# Mutations in a minibinder against a bacterial EVE domain-containing protein

Target, a bacterial EVE domain-containing protein or one domain of it: MSITRDFAILAPVPEMHLISGKETCDREQKVAFGSQAWELFREVDKLRNGDDVEVFIYASQAEKTILEVTWHGVYVGHKDSRNGRYPGDKKFRPSSSASDSPTWAVYWEVQELKQLPEADCIQIVSLRGFRKKSNYQSFIPDKPLLIEHP

Starting minibinder, 92 residues: MSPAVREFIEAFEELVRAQNAPDVGSPEGKERQYALLDRLEDAVDEVLEAGDGEAIREILAYLEGNESESASIASLDPMWEALEEALEALAQ

Predicted structure:
């Protein structure tokens, strides 16, 4: 197993799914999150050519808005949804996902999900889009993005 | 504004809508997005082949002014890079 060195994923995930997703990931060694960003994950899979990809996660829908990456994991692939549902084993879904109403286009899978110690958190404004010349402006990502590896 | 720049902007705005549509993950939704990406590529190819520096600058300014949306479209990255390289080459 190798990890890409030149790019990574920046992704928002609701805080409730991160908290329960860590429990799932610790127990099952993998957790799956839903997304509508099928095109991004297709592009990630082309670029990574089978390597794993670090994912830097912003906790969305948190009680206090923080413009930082506070979670980290290792992206190992994605699956297209089957009629909006996760086609893999349901044991890999966070327990909190039972409250989700929307159907997803894709489910992306993460290993080694963890919350970062404060010293390791990364300001989102310091991140640069993959193949971009400038850092992001002050906006909060609402979808997964390709970034230059921090 | 050149017709290629207008086409790029129209296709871009349609693509953003398609990414937010309820059918985004369906085969039909994916085919529509592929067709819109092809329209974007064709418009970029046209301005690059023409060496139209004003049109290149207009597209880049538009993408920068729509950073959140453009950042969410990973397939734009090669087009964006090609536009920037072409503009730099024209400046020499």
């Amino acid at each position: 197993m190798s990890i890409t060195r030149d790019f990574a994923i920046l992704a928002p995930v609701p805080e409730m799914h991160l908290i329960s997703g860590k429990e799932t990931c610790d127990r099952e060694q993998k957790v799956a999150f839903g997304s509508q960003a099928w095109e991004l994950f297709r592009e990630v899979d082309k670029l990574r050519n089978g390597d794993d990809v670090e994912v830097f996660i912003y906790a969305s829908q948190a009680e206090k808005t923080i413009l930082e990456v506070t979670w980290h994991g290792v992206y190992v692939g994605h699956k297209d949804s089957r009629n909006g549902r996760y086609p893999g084993d349901k044991k890999f879904r966070p327990s909190s996902s039972a409250s989700d109403s929307p159907t997803w286009a894709v489910y992306w899978e993460v290993q080694e999900l963890k919350q970062l110690p404060e010293a390791d958190c990364i300001q989102i404004v310091s991140l640069r889009g993959f193949r971009k010349k400038s850092n992001y402006q002050s906006f909060i990502p609402d979808k997964p993005l390709l970034i230059e590896h921090p | 504004m050149s017709p290629a720049v207008r086409e790029f902007i129209e296709a871009f705005e349609e693509l953003v809508r398609a990414q937010n549509a309820p059918d985004v993950g369906s085969p039909e939704g994916k085919e529509r997005q592929y067709a819109l990406l092809d329209r974007l590529e064709d418009a970029v190819d046209e301005v690059l082949e023409a060496g139209d520096g004003e049109a290149i600058r207009e597209i880049l300014a538009y993408l920068e002014g729509n950073e959140s949306e453009s950042a969410s479209i990973a397939s734009l990255d090669p087009m964006w890079e090609a536009l920037e390289e072409a503009l730099e080459a024209l400046a020499q």

The target site has two sides. On one, a helix presents Trp38, Glu39 and Arg42, with Asp80 on a nearby strand. Binder helix 2 meets this side through Lys30, Gln33 and Tyr34, while binder Ala74 and Ser75, early in helix 5, hydrogen-bond to target Glu39. On the other side, target loop residues Lys132, Lys133, Phe139 and Lys143 face binder helices 4 and 5.

All structures and binding outcomes here are computational estimates, and none has been measured.

## Round 1: p.Lys30Ile + p.Glu67Ser

Binder Lys30 lies against target Trp38 and forms a salt bridge with target Asp80, while binder Glu67, in helix 4, rests on target Phe139. With both replaced, predicted binding is greatly reduced, and the starting design remains the running best. The variant cannot be placed reliably on the target, and the two effects cannot be separated.

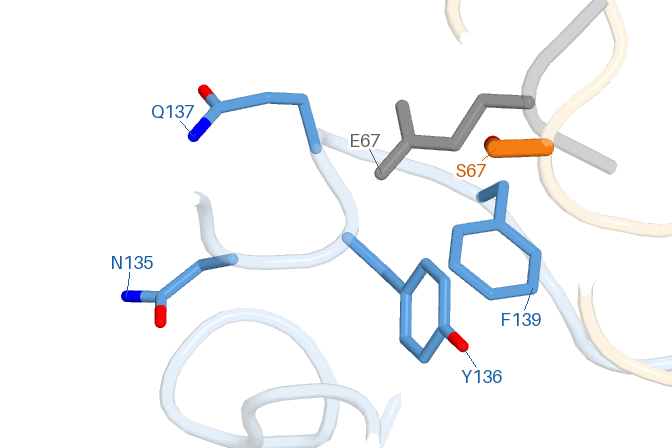
Binder p.Glu67Ser near target Tyr136 and Phe139, with the old side chain gray, the new one orange and target residues blue. In every panel, a dashed line is a polar contact in that particular model; a bond that most other predictions lack is treated as absent in the text.

## Round 2: p.Glu67Leu + p.Ser72Val

Two polar residues in binder helix 4 become hydrophobic: Glu67, which contacts target Phe139, and Ser72, which contacts target Lys143. The variant is predicted to bind much more weakly and is dropped. Its position on the target is uncertain, so no new contacts explain the loss.

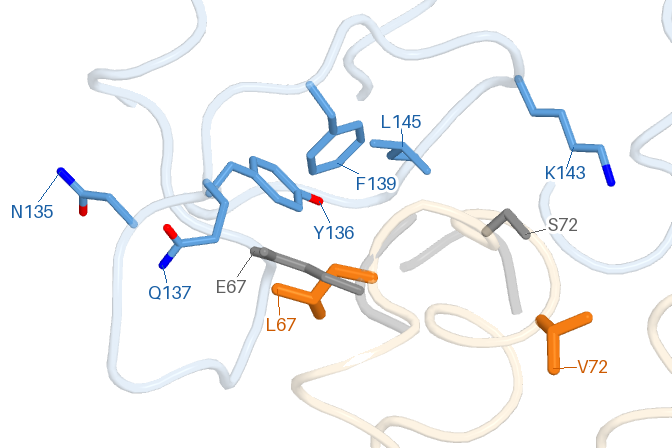
Binder p.Glu67Leu + p.Ser72Val, overlaid on the earlier design's pose, near target Phe139, Lys143 and Leu145.

## Round 3: p.Gln33Arg + p.Glu67Ala

Binder Gln33 lies against target Trp38 and hydrogen-bonds to it, and binder Glu67 meets target Phe139. Predicted affinity decreases sharply, and the pair is discarded. No dependable binding arrangement emerges. All three variants so far replace binder Glu67, but none isolates it.

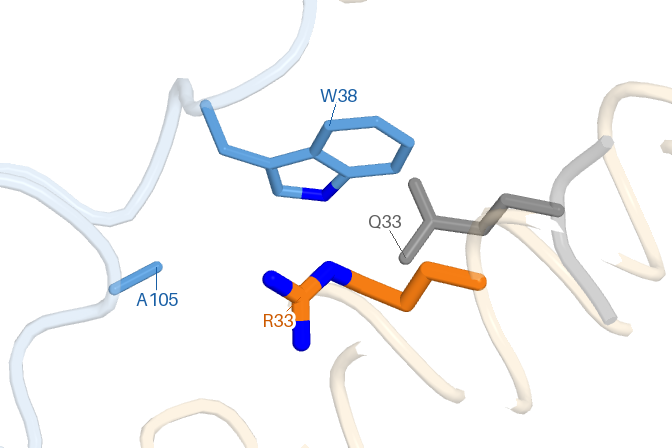
Binder p.Gln33Arg beside target Trp38 and Ala105.

## Round 4: p.Ile73Val

Binder Ile73, in the loop between helices 4 and 5, only grazes target Glu39. Shortening it by one carbon has a strongly negative predicted effect, so isoleucine stays. The modelled complex becomes unreliable. Isoleucine may support the turn that positions binder Ala74 and Ser75, since its own faint contact hardly explains the loss.

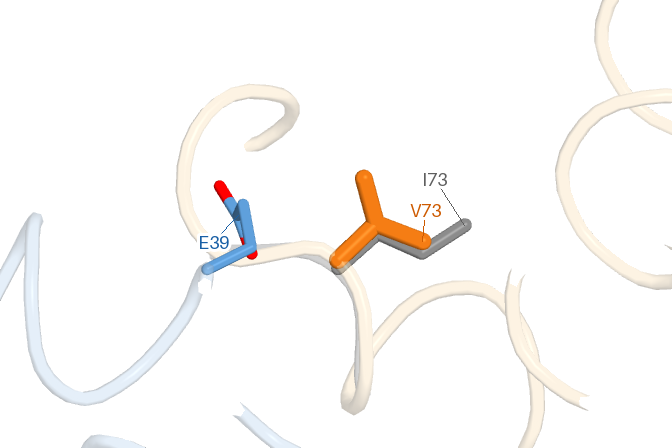
Binder p.Ile73Val, overlaid on the earlier design's pose, with target Glu39.

## Round 5: p.Lys30Asn

Binder Lys30, which reaches target Trp38 and Asp80, now changes alone. Predicted binding is greatly reduced, and the running best stands. The variant has no well-defined placement. Asparagine is short and neutral, so it probably can neither lie along the indole ring nor replace the salt bridge.

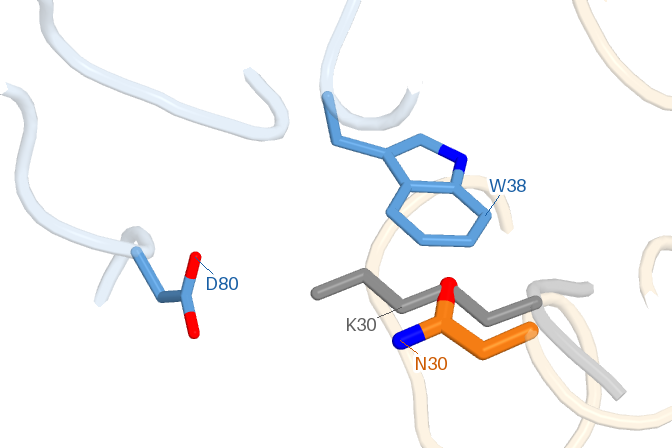
Binder p.Lys30Asn with target Trp38 and Asp80.

## Round 6: p.Gly25Ala

Binder Gly25, in the loop before helix 2, makes marginal contact with target Ala105. The alanine variant is predicted to bind more weakly and is not kept. Its placement is uncertain, but the added methyl group may crowd the loop or restrict a backbone shape that glycine allows.

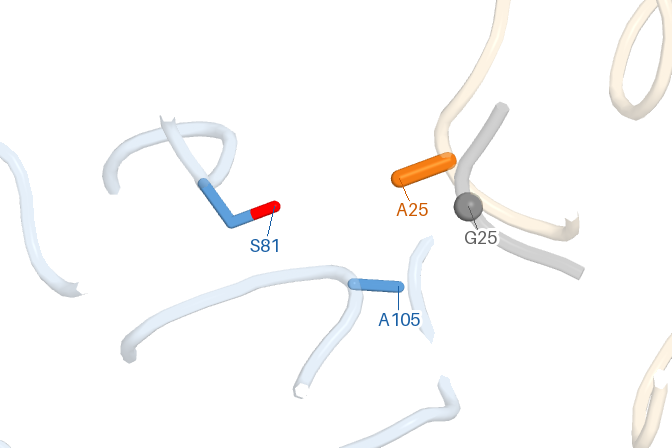
Binder p.Gly25Ala near target Ser81 and Ala105.

## Round 7: p.Gln19Glu + p.Glu84Trp

Binder Gln19, in helix 1, brushes target Lys143, and binder Glu84, in helix 5, rests against target Lys133. Predicted affinity increases, and this variant becomes the running best.

Binder Glu19 forms a salt bridge with target Lys143, and binder Trp84 retains the contact with target Lys133. Elsewhere, binder Tyr34 gains a hydrogen bond to target Arg42, while binder Gln33 loses its bond to target Trp38. An acid and an aromatic ring are both plausible partners for lysine, but neither mutation can be credited alone.

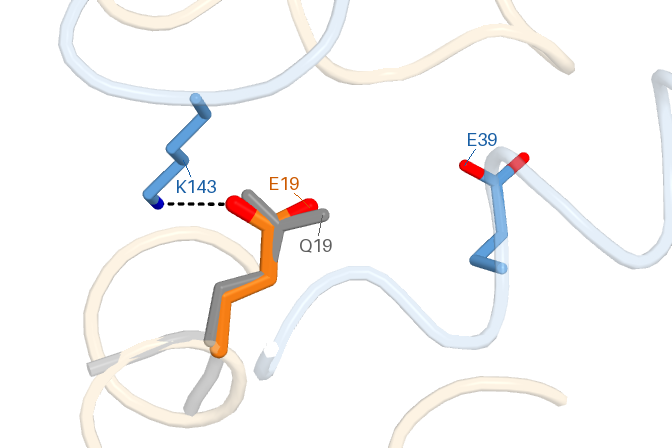
Binder p.Gln19Glu with target Glu39 and Lys143.

## Round 8: p.Glu41Arg + p.Ala71Ser + p.Trp84Glu

Binder Glu41, in helix 2, has no persistent partner on the target. Binder Ala71, in helix 4, contacts target Leu145, and binder Trp84, which reverts here, contacts target Lys133. Predicted binding is improved, and all three mutations carry forward alongside binder Glu19.

Binder Ser71 now sits against target Tyr136, while neither Arg41 nor Glu84 of the binder consistently reaches the target. Serine may suit the partly polar tyrosine, although the change in surface charge could also contribute.

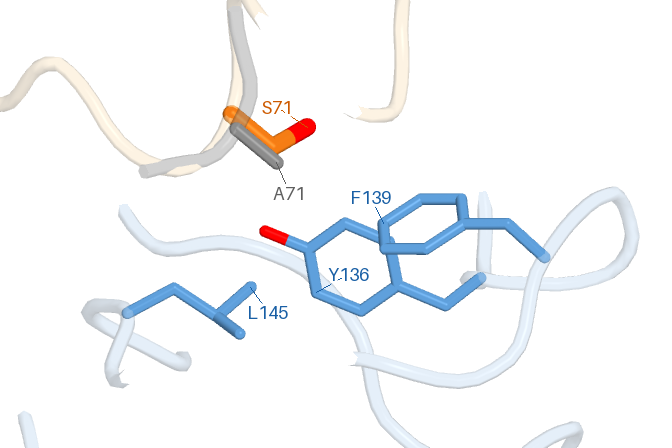
Binder p.Ala71Ser among target Tyr136, Phe139 and Leu145.

## Round 9: p.Lys30Phe

An aromatic ring replaces binder Lys30, the partner of target Trp38 and Asp80. The predicted effect is strongly negative, and lysine is retained. No reliable complex is obtained. Together with the isoleucine and asparagine variants, this suggests that the position needs a long, positively charged side chain.

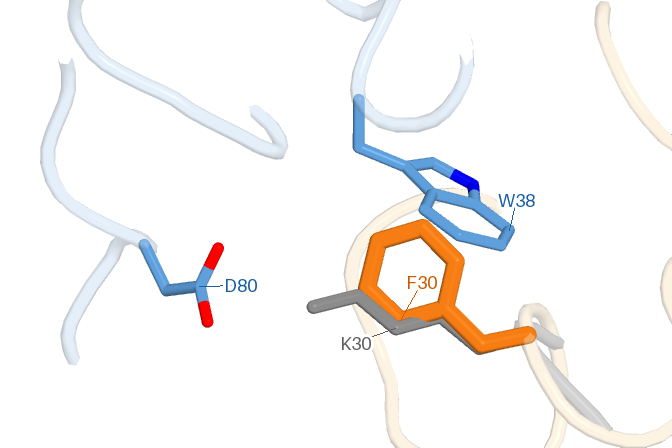
Binder p.Lys30Phe, overlaid on the earlier design's pose, with target Trp38 and Asp80.

## Round 10: p.Val24Ser + p.Glu67Tyr + p.Trp80Phe

Binder loop residue Val24 contacts target Gln36 and hydrogen-bonds through its backbone to target Trp38. Binder Glu67 meets target Phe139, and binder Trp80, in helix 5, lies against target Lys132. Predicted affinity decreases steeply, leaving the running best unchanged. The variant's placement is unresolved. Smaller side chains at binder positions 24 and 80 may give up useful packing, but neither is tested alone.

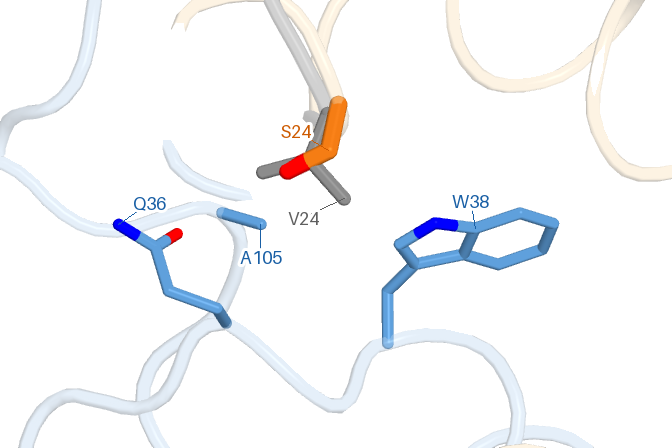
Binder p.Val24Ser, overlaid on the earlier design's pose, near target Gln36, Trp38 and Ala105.

## Round 11: p.Glu19Gln

Binder Glu19, salt-bridged to target Lys143, returns to glutamine. The variant is predicted to bind more tightly and becomes the running best.

Binder Gln19 only skims target Glu39 and Lys143. However, binder Gln33 regains its hydrogen bond to target Trp38, and binder Ser72 gains one to the backbone of target Pro144. An acid close to target Glu39 may cost more than its salt bridge returns, at least in this background.

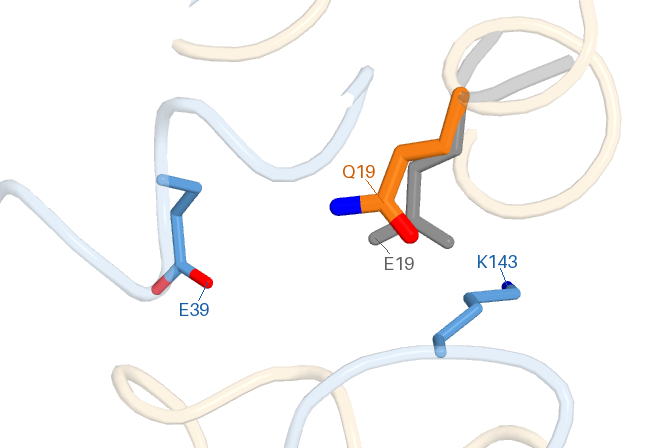
Binder p.Glu19Gln with target Glu39 and Lys143.

## Round 12: p.Gln33His + p.Gly53Ala + p.Asp77Asn

Binder Gln33 hydrogen-bonds to target Trp38, and binder Gly53, in helix 3, makes no lasting target contact. Binder Asp77, in helix 5, forms a salt bridge with target Lys132. Predicted binding is reduced, and the set is dropped.

Binder His33 contacts target Trp38 and Glu39 without the hydrogen bond, and binder Asn77 trades the salt bridge for a hydrogen bond to the backbone of target Phe130. Binder Glu67 and Ser71 gain contacts with target Gln137 and Leu145, respectively. These apparently do not offset the losses, which include the packing of binder Tyr34 against target Arg42 and the bond from binder Ser72 to target Pro144.

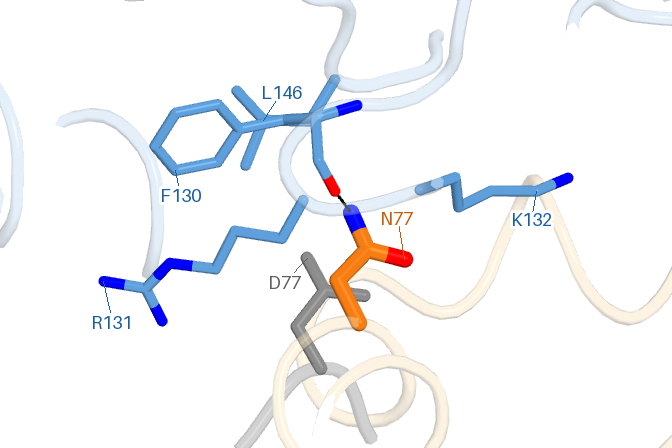
Binder p.Asp77Asn near target Phe130, Arg131 and Lys132.

## Round 13: p.Ile73Val + p.Asp77Asn

Binder Ile73 lightly contacts target Glu39, and binder Asp77 pairs with target Lys132. The double mutant is predicted to bind much more weakly and is set aside.

Binder Val73 meets target Leu146, and binder Asn77 again bonds to the backbone of target Phe130. Binder Glu67 takes over the salt bridge with target Lys132, while binder Ser72 loses its hydrogen bond. This suggests an unfavorable shift around helix 4.

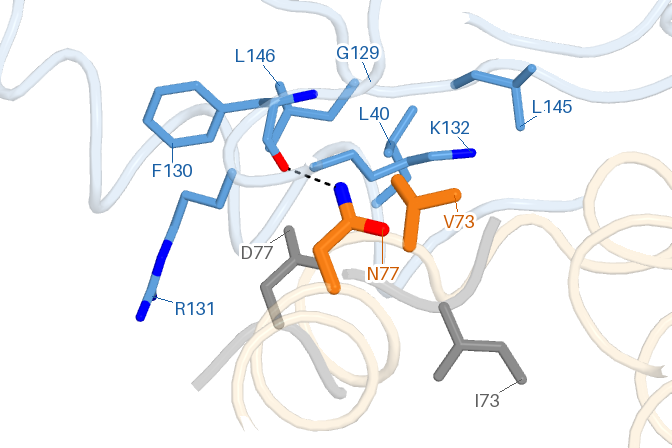
Binder p.Ile73Val + p.Asp77Asn near target Phe130, Lys132 and Leu146.

## Round 14: p.Ser2Arg + p.Gln33His + p.Asp42Glu

Binder Ser2, near the N terminus, and Asp42, in helix 2, have no regular target partners, whereas binder Gln33 bonds to target Trp38. The predicted effect is strongly negative, and none is kept.

Of the new residues only His33 engages the target, touching its Trp38 and Glu39 without a hydrogen bond. Binder Tyr34 and Ser72 lose the same contacts as in round 12. Histidine is a plausible cause, though it is not isolated here.

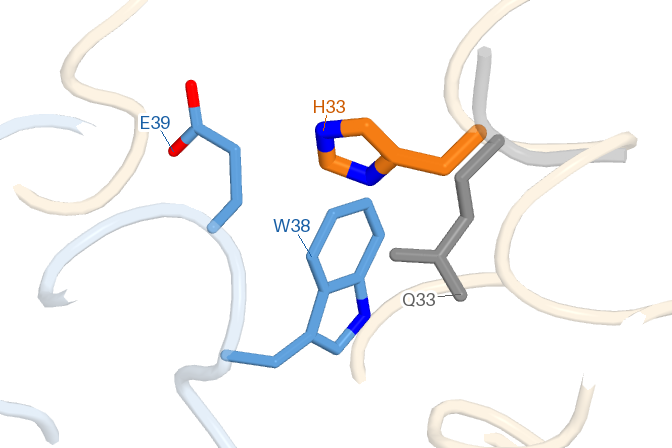
Binder p.Gln33His with target Trp38 and Glu39.

## Round 15: p.Gln33His + p.Ile73Val

This round replaces binder Gln33, bonded to target Trp38, and binder Ile73, at the edge of target Glu39. Predicted affinity decreases greatly, so the running best holds. Binder His33 repeats its contacts, and binder Val73 only grazes target Glu39. The losses at binder Tyr34 and Ser72 recur, and both mutations may contribute.

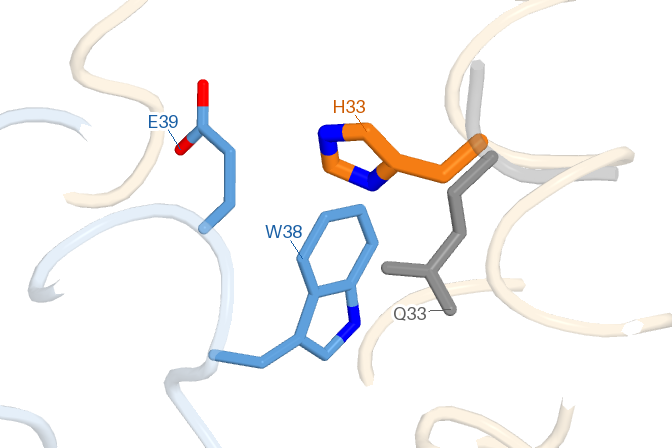
Binder p.Gln33His beside target Trp38 and Glu39.

## Round 16: p.Val24Ala + p.Asp77Ser

Binder Val24 engages target Gln36 and Trp38, and binder Asp77 pairs with target Lys132. With both shortened, predicted binding is greatly reduced, and the variant is discarded.

Binder Ala24 keeps only a faint contact with target Trp38. Binder Ser77 bonds to the backbone of target Phe130, while binder Glu67 and Ser72 change as in round 13. A neutral hydrogen bond seems a poor substitute for the charge at position 77, although that position never changes alone.

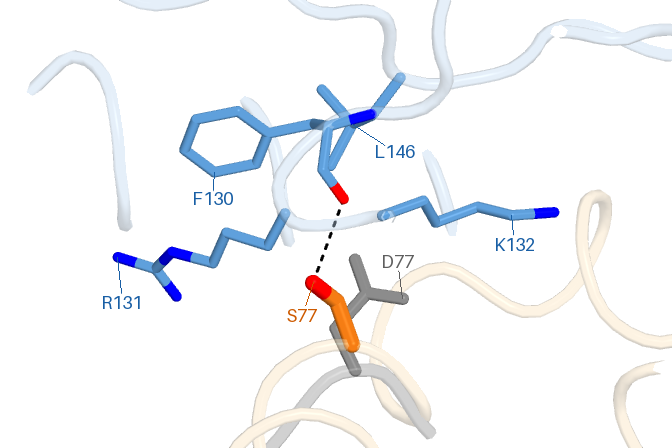
Binder p.Asp77Ser near target Phe130, Arg131 and Lys132.

## Round 17: p.Gln33His

Binder Gln33, the hydrogen-bonding partner of target Trp38, changes by itself. The variant is predicted to bind far more weakly, and glutamine stays.

Binder His33 lies against target Trp38 and Glu39 without that bond, and binder Ser72 loses its bond to target Pro144. Histidine alone thus suffices for a large predicted loss, probably because its rigid ring cannot reproduce the geometry of the flexible amide. Why round 12 suffers less is unclear.

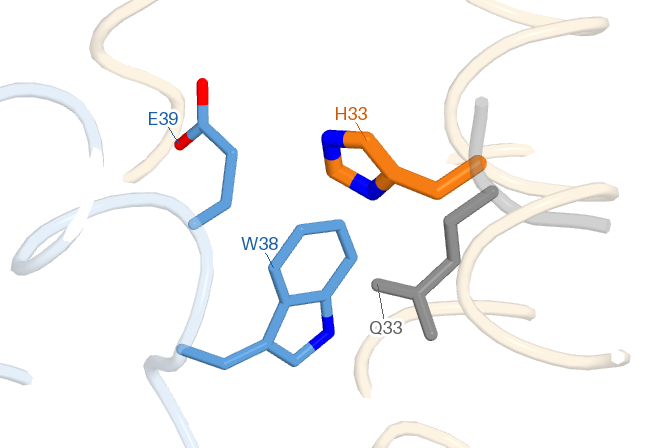
Binder p.Gln33His next to target Trp38 and Glu39.

## Round 18: p.Gln33His + p.Leu40Met

Binder Gln33, bonded to target Trp38, changes together with binder Leu40, a helix 2 residue without a stable target contact. Predicted affinity decreases sharply, and the pair is dropped.

Binder Met40 also lacks a target partner. Binder His33 now hydrogen-bonds to target Glu39, which apparently does not replace the bond to target Trp38. Binder Ser72 again loses its hydrogen bond, and binder Glu81 loses a salt bridge with target Arg131.

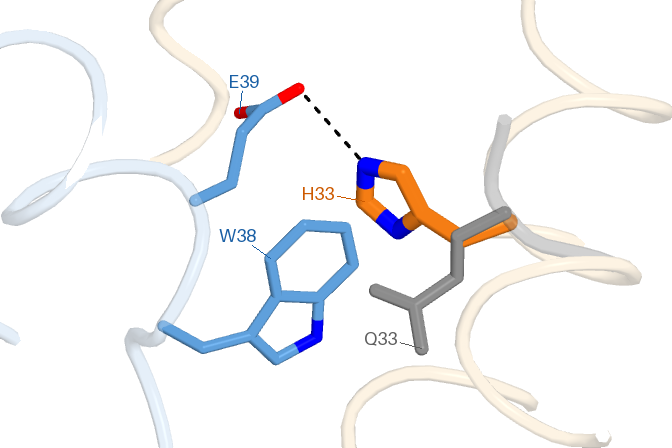
Binder p.Gln33His alongside target Trp38 and Glu39.

## The final design

The overall best is the round 11 design, which is predicted to bind much more tightly than the start and has a confidently modelled interface. Because binder positions 19 and 84 both revert, its net change is p.Glu41Arg + p.Ala71Ser, two mutations never tested apart.

Final sequence: MSPAVREFIEAFEELVRAQNAPDVGSPEGKERQYALLDRLRDAVDEVLEAGDGEAIREILAYLEGNESESSSIASLDPMWEALEEALEALAQ

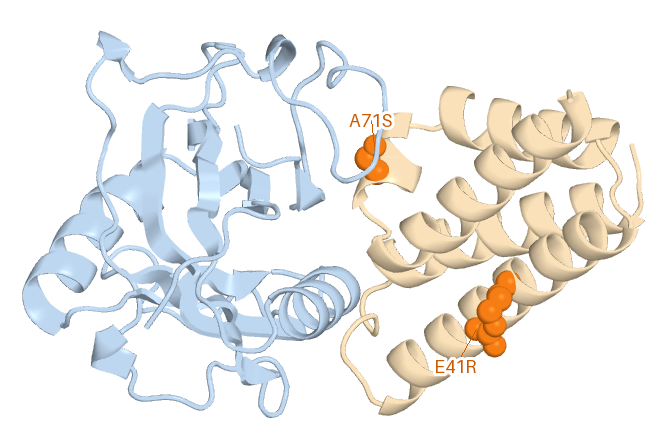
The final complex, with the target pale blue, the binder pale orange and the side chains of p.Glu41Arg + p.Ala71Ser as orange spheres.

## What this target wants from a binder

Around target Trp38, the predictions favor residues that combine packing with a polar bond. The clearest cases are binder Lys30, whose long cationic side chain also reaches target Asp80, and binder Gln33, whose amide bonds to the tryptophan. Binder Val24 and the aromatic Tyr34 complete this patch, the latter also bonding to target Arg42. Next to it, the small binder residues Ala74 and Ser75 hydrogen-bond to target Glu39.

Along the target's basic loop, the favored design places the binder acids Asp77 and Glu81 opposite target Lys132 and Arg131, with the broad ring of binder Trp80 against that lysine. Small polar residues line helix 4, where binder Ser68, Ser71 and Ser72 meet target Phe139, Tyr136 and the Pro144 backbone, respectively. Binder Ser71 is supported only in combination with Arg41.

The predictions disfavor uncharged replacements at binder position 30, histidine at 33 and glutamate at 19, despite the salt bridge it makes. Replacing binder Glu67 or neutralizing binder Asp77 also looks risky, although that evidence comes only from combined mutations. Finally, the predictions favor keeping binder Gly25 and Ile73, loop residues that scarcely contact the target but where a one-carbon change lowers predicted affinity.